# Fitting a minibinder to a Tupanvirus ParB/Sulfiredoxin domain-containing protein

This site poses a problem of mixed chemistry. On the ParB/Sulfiredoxin domain-containing protein from Tupanvirus, aromatic and aliphatic side chains share a largely helical surface with charged and polar groups. A binder has to cover the former without stranding the latter. Nothing here was made or assayed; all structures and binding effects are computed predictions.

Target sequence: MPQTFSNNHSVYSVDMMFAYLKSNNHPITKIFVQEYLDVLEYPGWGDPSKNIYYSAIDVINNPMKYKDDFKRILKADLSYPIIISADGFIVDGVHRLTKAYLEKIPQIKAYVFNEELMVKFKIADKTFDVWEKIDNMPIYEIISLYTERFCN

Starting binder, 74 residues: MSKMPVSEETYEMLKEKFKGEIVKMEAALVIAERYLKDGDYDFYKEAIDFLKEKLDPELLEIVKEDLKKEVESQ

The binder began with helix 2 lying across the target's Phe18, Lys22, Ile143 and Tyr146, and helix 3 against its Ile139 and Tyr140. Each mutant was built from, and compared with, the best design at that point, which I call the parent.

## E70Y

Glu70, in the binder's helix 4, had no consistent contact with the target. The call for E70Y was a large rise in predicted binding, and this mutant became the parent.

Tyr70 hydrogen-bonded to target Lys22. Binder Met4 also settled against that lysine and Val30 reached target Ala19, while helix 3 gave up some contacts. The tyrosine's reach probably helped the binder close around Lys22.

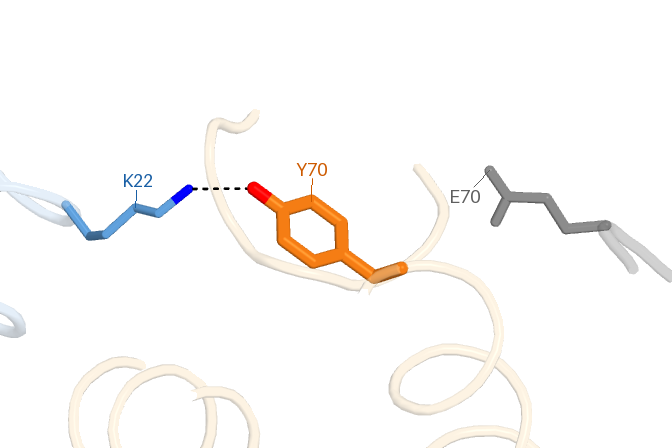
E70Y near target Lys22, with the old binder overlaid on the new pose, the old side chain gray, the new one orange and the target residue blue. Each close-up shows one of several predicted models, with close polar atoms joined by dashes; the text counts only contacts that most of the models share.

## K3R+E46L

Binder Lys3, in the N-terminal loop, lay against target Lys22 and hydrogen-bonded to the backbone of Leu21, Lys22 and Asn24. Glu46, in helix 3, touched target Ile139 and bonded to its backbone. The predicted consequence of K3R+E46L was a loss of binding.

Arg3 kept the loop contacts and added target Asn25, but Leu46 only grazed Ile139. I suspect the missing backbone hydrogen bond, which a leucine side chain cannot make, though the substitutions were not separated.

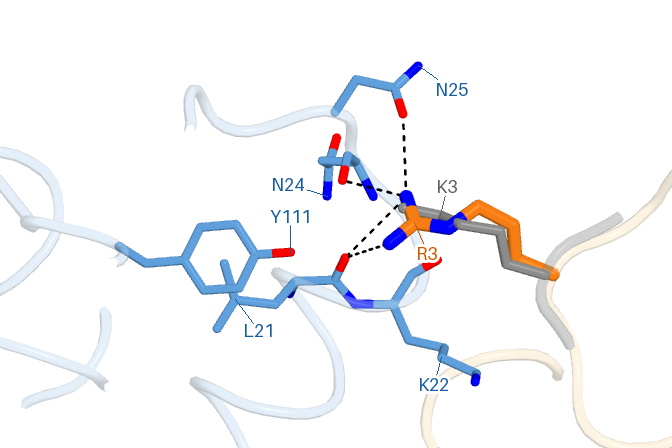
K3R with target Leu21, Lys22, Asn24, Asn25 and Tyr111.

## E26S+Q74N

Binder Glu26, in helix 2, hydrogen-bonded to target Ser23, and the C-terminal Gln74 brushed target Tyr80. Shortening both hurt predicted binding badly.

Ser26 lost the hydrogen bond, Asn74 remained marginal, and binder Val23 came off target Phe150. Serine was probably too short to stand in for glutamate, although Q74N may have contributed.

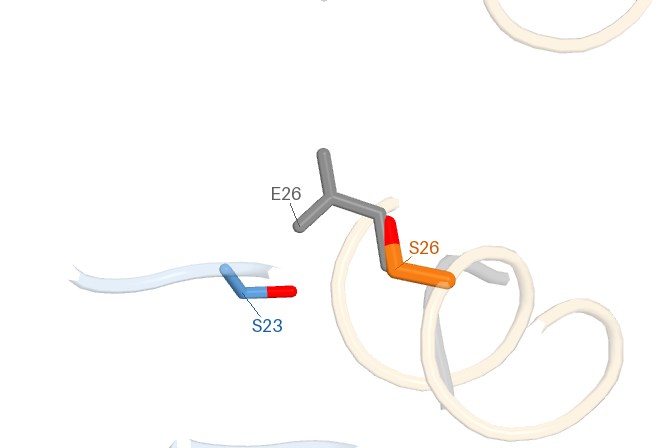
E26S with target Ser23.

## A28L+V30Y

In helix 2 of the binder, Ala28 scarcely reached target Ile143, while Val30 nestled against Phe18, Ala19 and Lys22. With A28L+V30Y, computed binding was sharply down.

Leu28 gained nothing, and Tyr30 retained only Lys22. The binder shifted, its Glu21 and Lys24 finding target Tyr140 as Lys3 and Met4 lost contacts with target Lys22. The added bulk, from either substitution or both, seems to have unseated the helix.

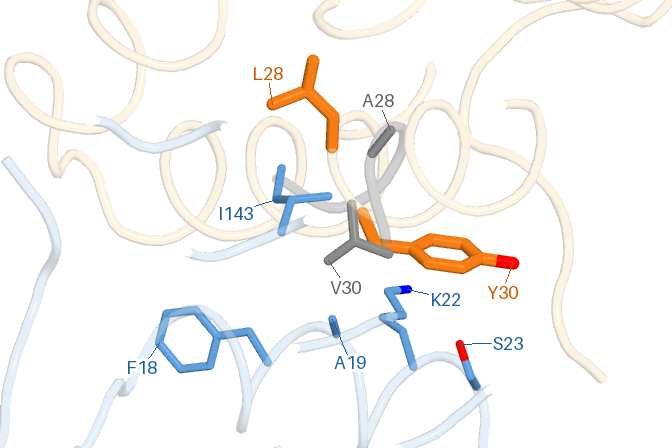
V30Y and A28L with target Phe18, Ala19, Lys22, Ser23 and Ile143.

## K24E+F50W

Binder Lys24, in helix 2, rested on target Thr147, and Phe50, in helix 3, on Tyr140 and Ile143. For complex formation, the pair meant a predicted loss.

Glu24 added target Ile143, and Trp50 added a backbone hydrogen bond to Tyr140. However, binder Val23, Ile31 and Arg34 lost their contacts with target Phe150, Ile143 and Gln3, respectively. Either the charge reversal or the larger ring could have disturbed helix 2.

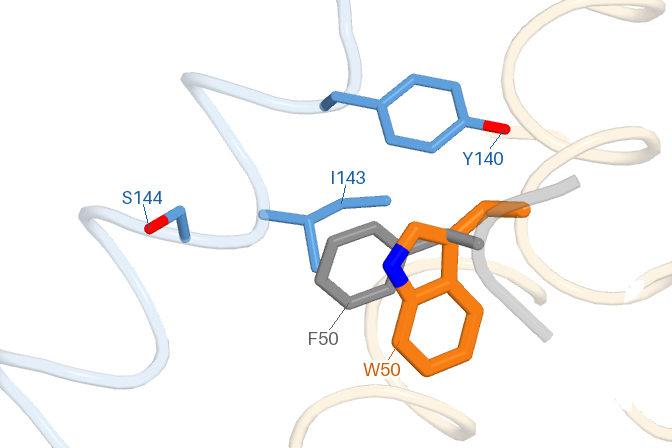
F50W with target Tyr140, Ile143 and Ser144.

## Q74K

Take the binder's last residue alone, Gln74, which only skimmed target Tyr80. Making it lysine left predicted binding essentially unchanged.

Lys74 was just as loosely associated with Tyr80, so the added charge apparently found no useful partner.

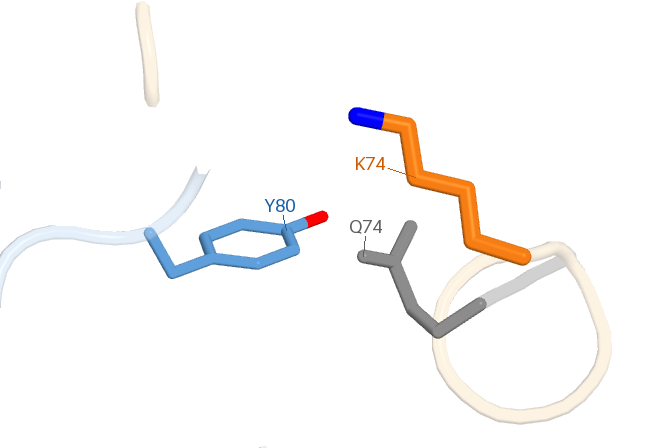
Q74K with target Tyr80.

## M4L+Q74H

Met4, in the binder's N-terminal loop, leaned on target Lys22, while Gln74 sat at the fringe of Tyr80. The call here was a steep fall in predicted binding.

Leu4 made only glancing contact with target Lys22 and Ser23, and His74 stayed peripheral. Methionine's flexible, unbranched chain may follow the lysine's aliphatic stem better than leucine can, but the histidine cannot be excluded as a cause.

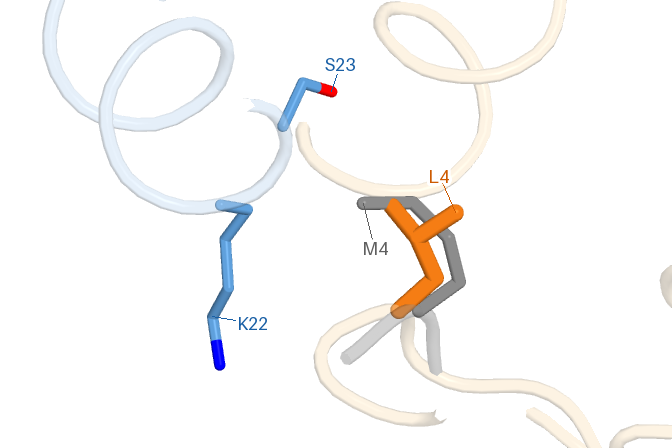
M4L with target Lys22 and Ser23.

## Q74M

This mutant swapped the amide of binder Gln74, in faint contact with target Tyr80, for a thioether. The model showed no real difference in binding.

Met74 hardly met the ring either. A chain end is probably too mobile to profit from hydrophobicity alone.

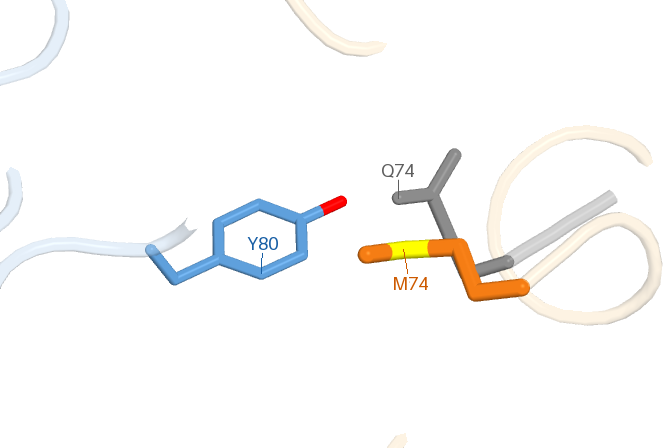
Q74M with target Tyr80.

## A47L

Binder Ala47, in helix 3, was just within reach of target Ile139 and Ile143. Enlarging it to leucine was predicted to hurt binding severely.

Leu47 did engage both isoleucines, and binder Ile31 picked up Ile139, but Phe50 left target Tyr140. What looked like a cavity to fill may have been clearance that helix 3 needed.

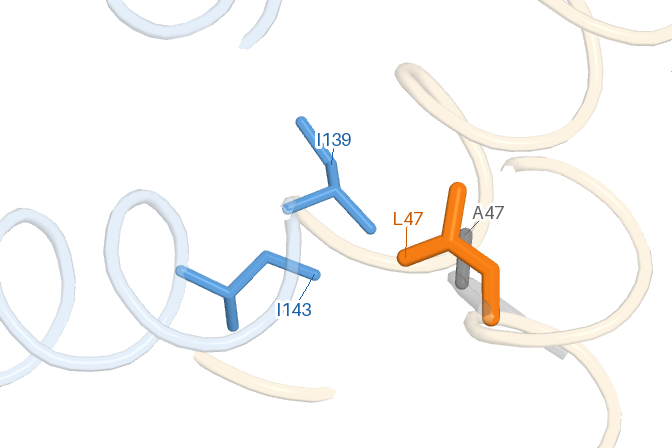
A47L with target Ile139 and Ile143.

## I31A

Ile31, in the binder's helix 2, lay against target Asp15 and Ile143. With I31A, predicted binding was far down.

The mutant could not be placed reliably on the target, so its contacts could not be read. Most likely the truncation removed central hydrophobic packing.

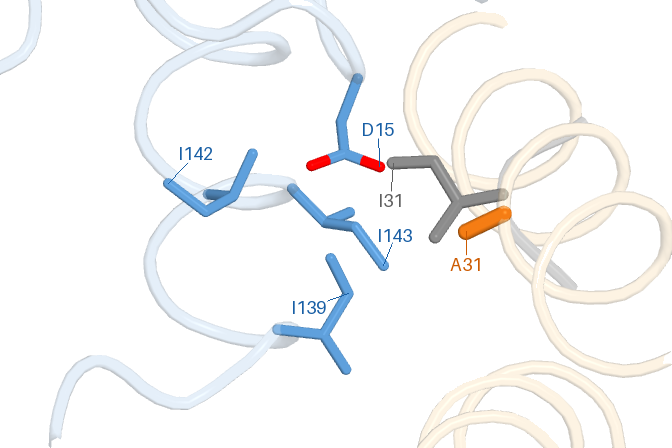
I31A with target Asp15, Ile139, Ile142 and Ile143.

## Q74R

Here arginine replaced binder Gln74 and its light touch on target Tyr80. The consequence for computed binding was negligible.

Arg74 hydrogen-bonded to Tyr80 but brought its positive charge close to target Lys22. The effects may have cancelled, or this exposed position may simply matter little.

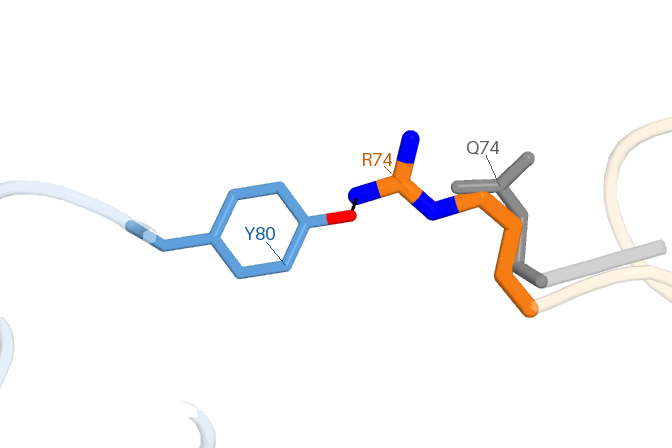
Q74R with target Tyr80.

## E26L

Consider binder Glu26, the hydrogen-bond partner of target Ser23, changed to leucine. This greatly harmed predicted binding.

No trustworthy binding mode emerged. Leucine cannot accept a hydrogen bond, and together with the earlier serine mutant this suggests that the position needs both reach and polarity.

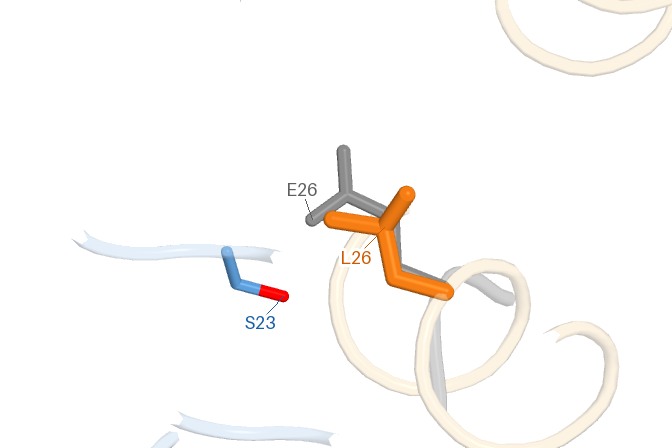
E26L with target Ser23.

## R34A

Binder Arg34, in helix 2, hydrogen-bonded to target Gln3 and lay along Phe18. The call for R34A was weaker predicted binding.

Ala34 lost Phe18 and kept only a trace of contact with Gln3. The bond from binder Tyr70 to target Lys22 also disappeared, so the arginine may have helped steady the wider interface.

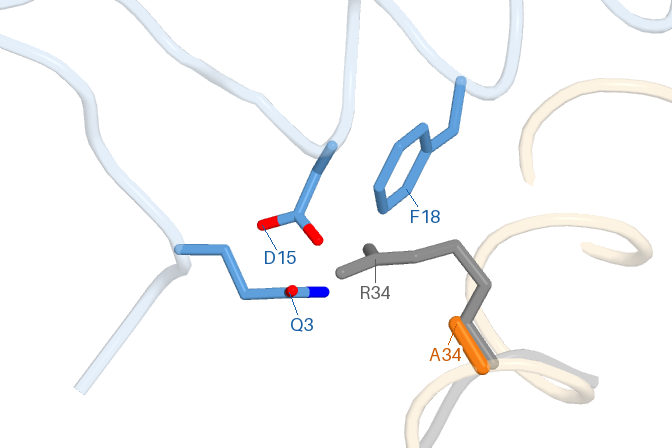
R34A with target Gln3, Asp15 and Phe18.

## I22E+F50V

Binder Ile22, in helix 2, had no lasting target contact, whereas Phe50 covered target Tyr140 and Ile143. Together the substitutions brought a predicted gain in binding, and this mutant became the parent.

Glu22 also stayed clear of the target, and Val50 preserved both contacts with less bulk. Binder Lys3 gained a hydrogen bond to target Asn25, and Gln74 one to Tyr80. A smaller residue at 50 may have eased the fit, which would agree with the tryptophan mutant, but neither substitution was tried alone.

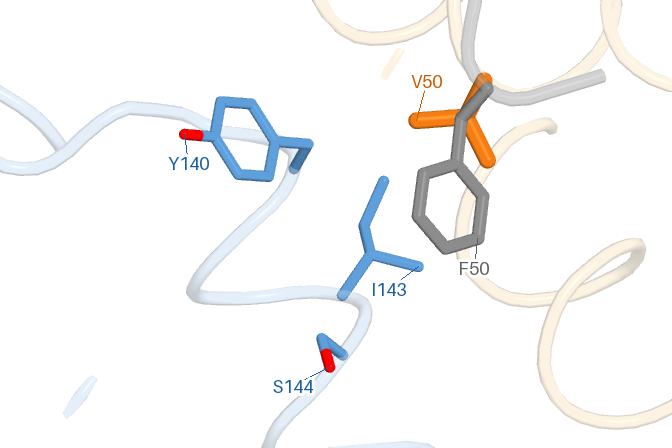
F50V with target Tyr140, Ile143 and Ser144.

## A47N

In the new parent, binder Ala47 still only grazed target Ile139 and Ile143. Asparagine there did heavy damage to predicted binding.

Asn47 touched Ile139, but binder Ile31 and Val50 both lost target Ile143, and Gln74 lost its bond to Tyr80. Since polar and nonpolar replacements both fared badly, size was the likely common problem.

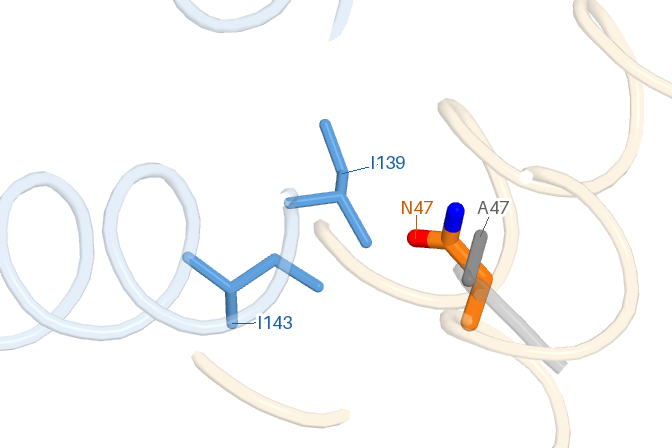
A47N with target Ile139 and Ile143.

## M4T+R34L

Binder Met4 rested against target Lys22, and Arg34 spanned Gln3 and Phe18. With M4T+R34L, modelled binding was down.

Thr4 lost steady contact, while Leu34 kept Phe18 without the Gln3 bond. Binder Lys3 also let go of target Asn24 and Asn25, and Gln74 of Tyr80. Either substitution could account for the decline, as each removed an interaction.

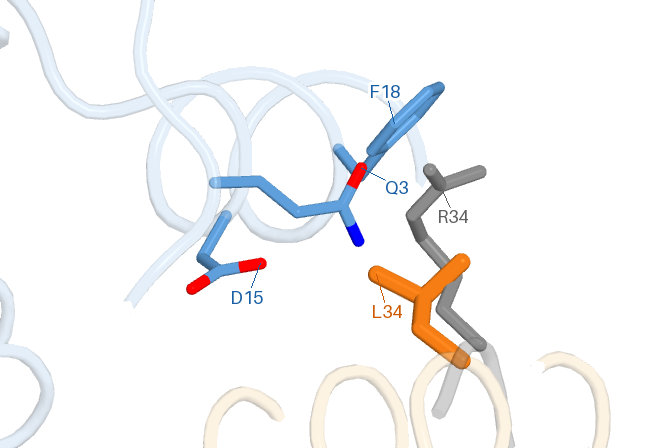
R34L with target Gln3, Asp15 and Phe18.

## V23F+R34H

Binder Val23, in helix 2, sat against target Tyr146 and Phe150, and Arg34 against Gln3 and Phe18. The predicted consequence of changing both was a loss of binding.

Phe23 kept Phe150 but traded Tyr146 for Cys151, and binder Lys3 again lost target Asn24 and Asn25. His34 held Phe18 without bonding to Gln3. That missing bond was common to every replacement of Arg34, though the phenylalanine may share the blame here.

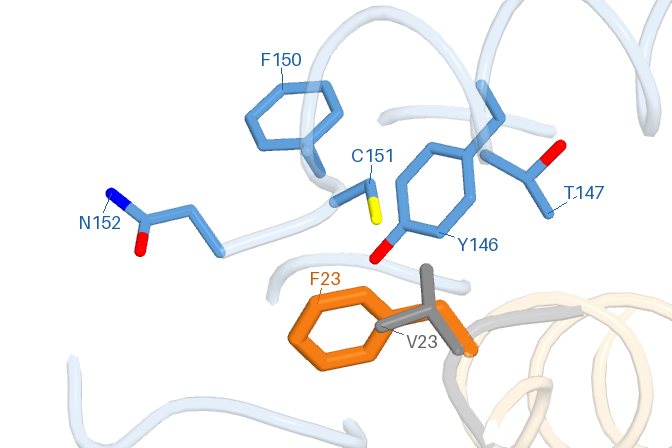
V23F with target Tyr146, Thr147, Phe150, Cys151 and Asn152.

## The resulting design

The best design carried I22E+F50V+E70Y. Its interface was modelled with confidence, and its predicted binding was far better than that of the starting binder.

Final sequence: MSKMPVSEETYEMLKEKFKGEEVKMEAALVIAERYLKDGDYDFYKEAIDVLKEKLDPELLEIVKEDLKKYVESQ

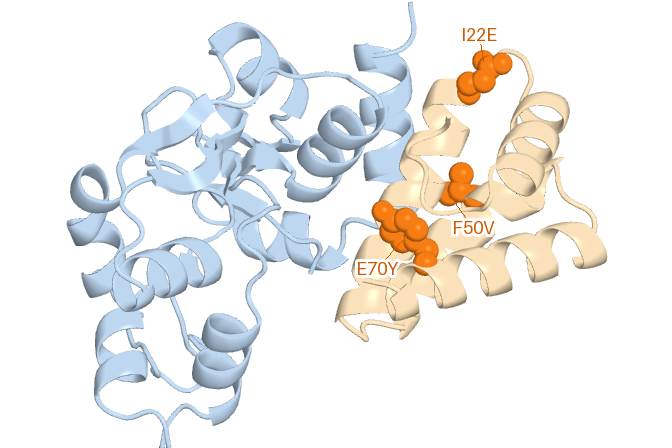
The final complex, with the target pale blue, the binder pale orange and the side chains that differ from the start as orange spheres.

## What this target wants

The predictions favored a closely fitted hydrophobic center. Binder Ile31 and Val50 covered target Ile143, Val30 met Phe18 and Ala19, and Val23 and Ala27 met Tyr146. Medium aliphatic side chains suited positions 23, 30, 31 and 50, although only 31 was varied alone, and position 47 did best as alanine. Binder Tyr35 and Phe43 also contacted target Ile139 but were never varied.

Around that center, the predictions favored long side chains with matched polar ends: binder Glu26 for target Ser23, Arg34 for Gln3, and, less certainly, Glu46 for the Ile139 backbone. Target Lys22 was a focal point, met by binder Lys3, Met4 and Tyr70, and that tyrosine brought the largest predicted gain.

The changes to avoid, by these calculations, were truncating binder Ile31, enlarging Ala47, crowding helix 2 and removing the flanking hydrogen bonds. Varying the C-terminal residue offered little. Extra contact at a substituted position was a poor guide, because it often came at the expense of contacts elsewhere.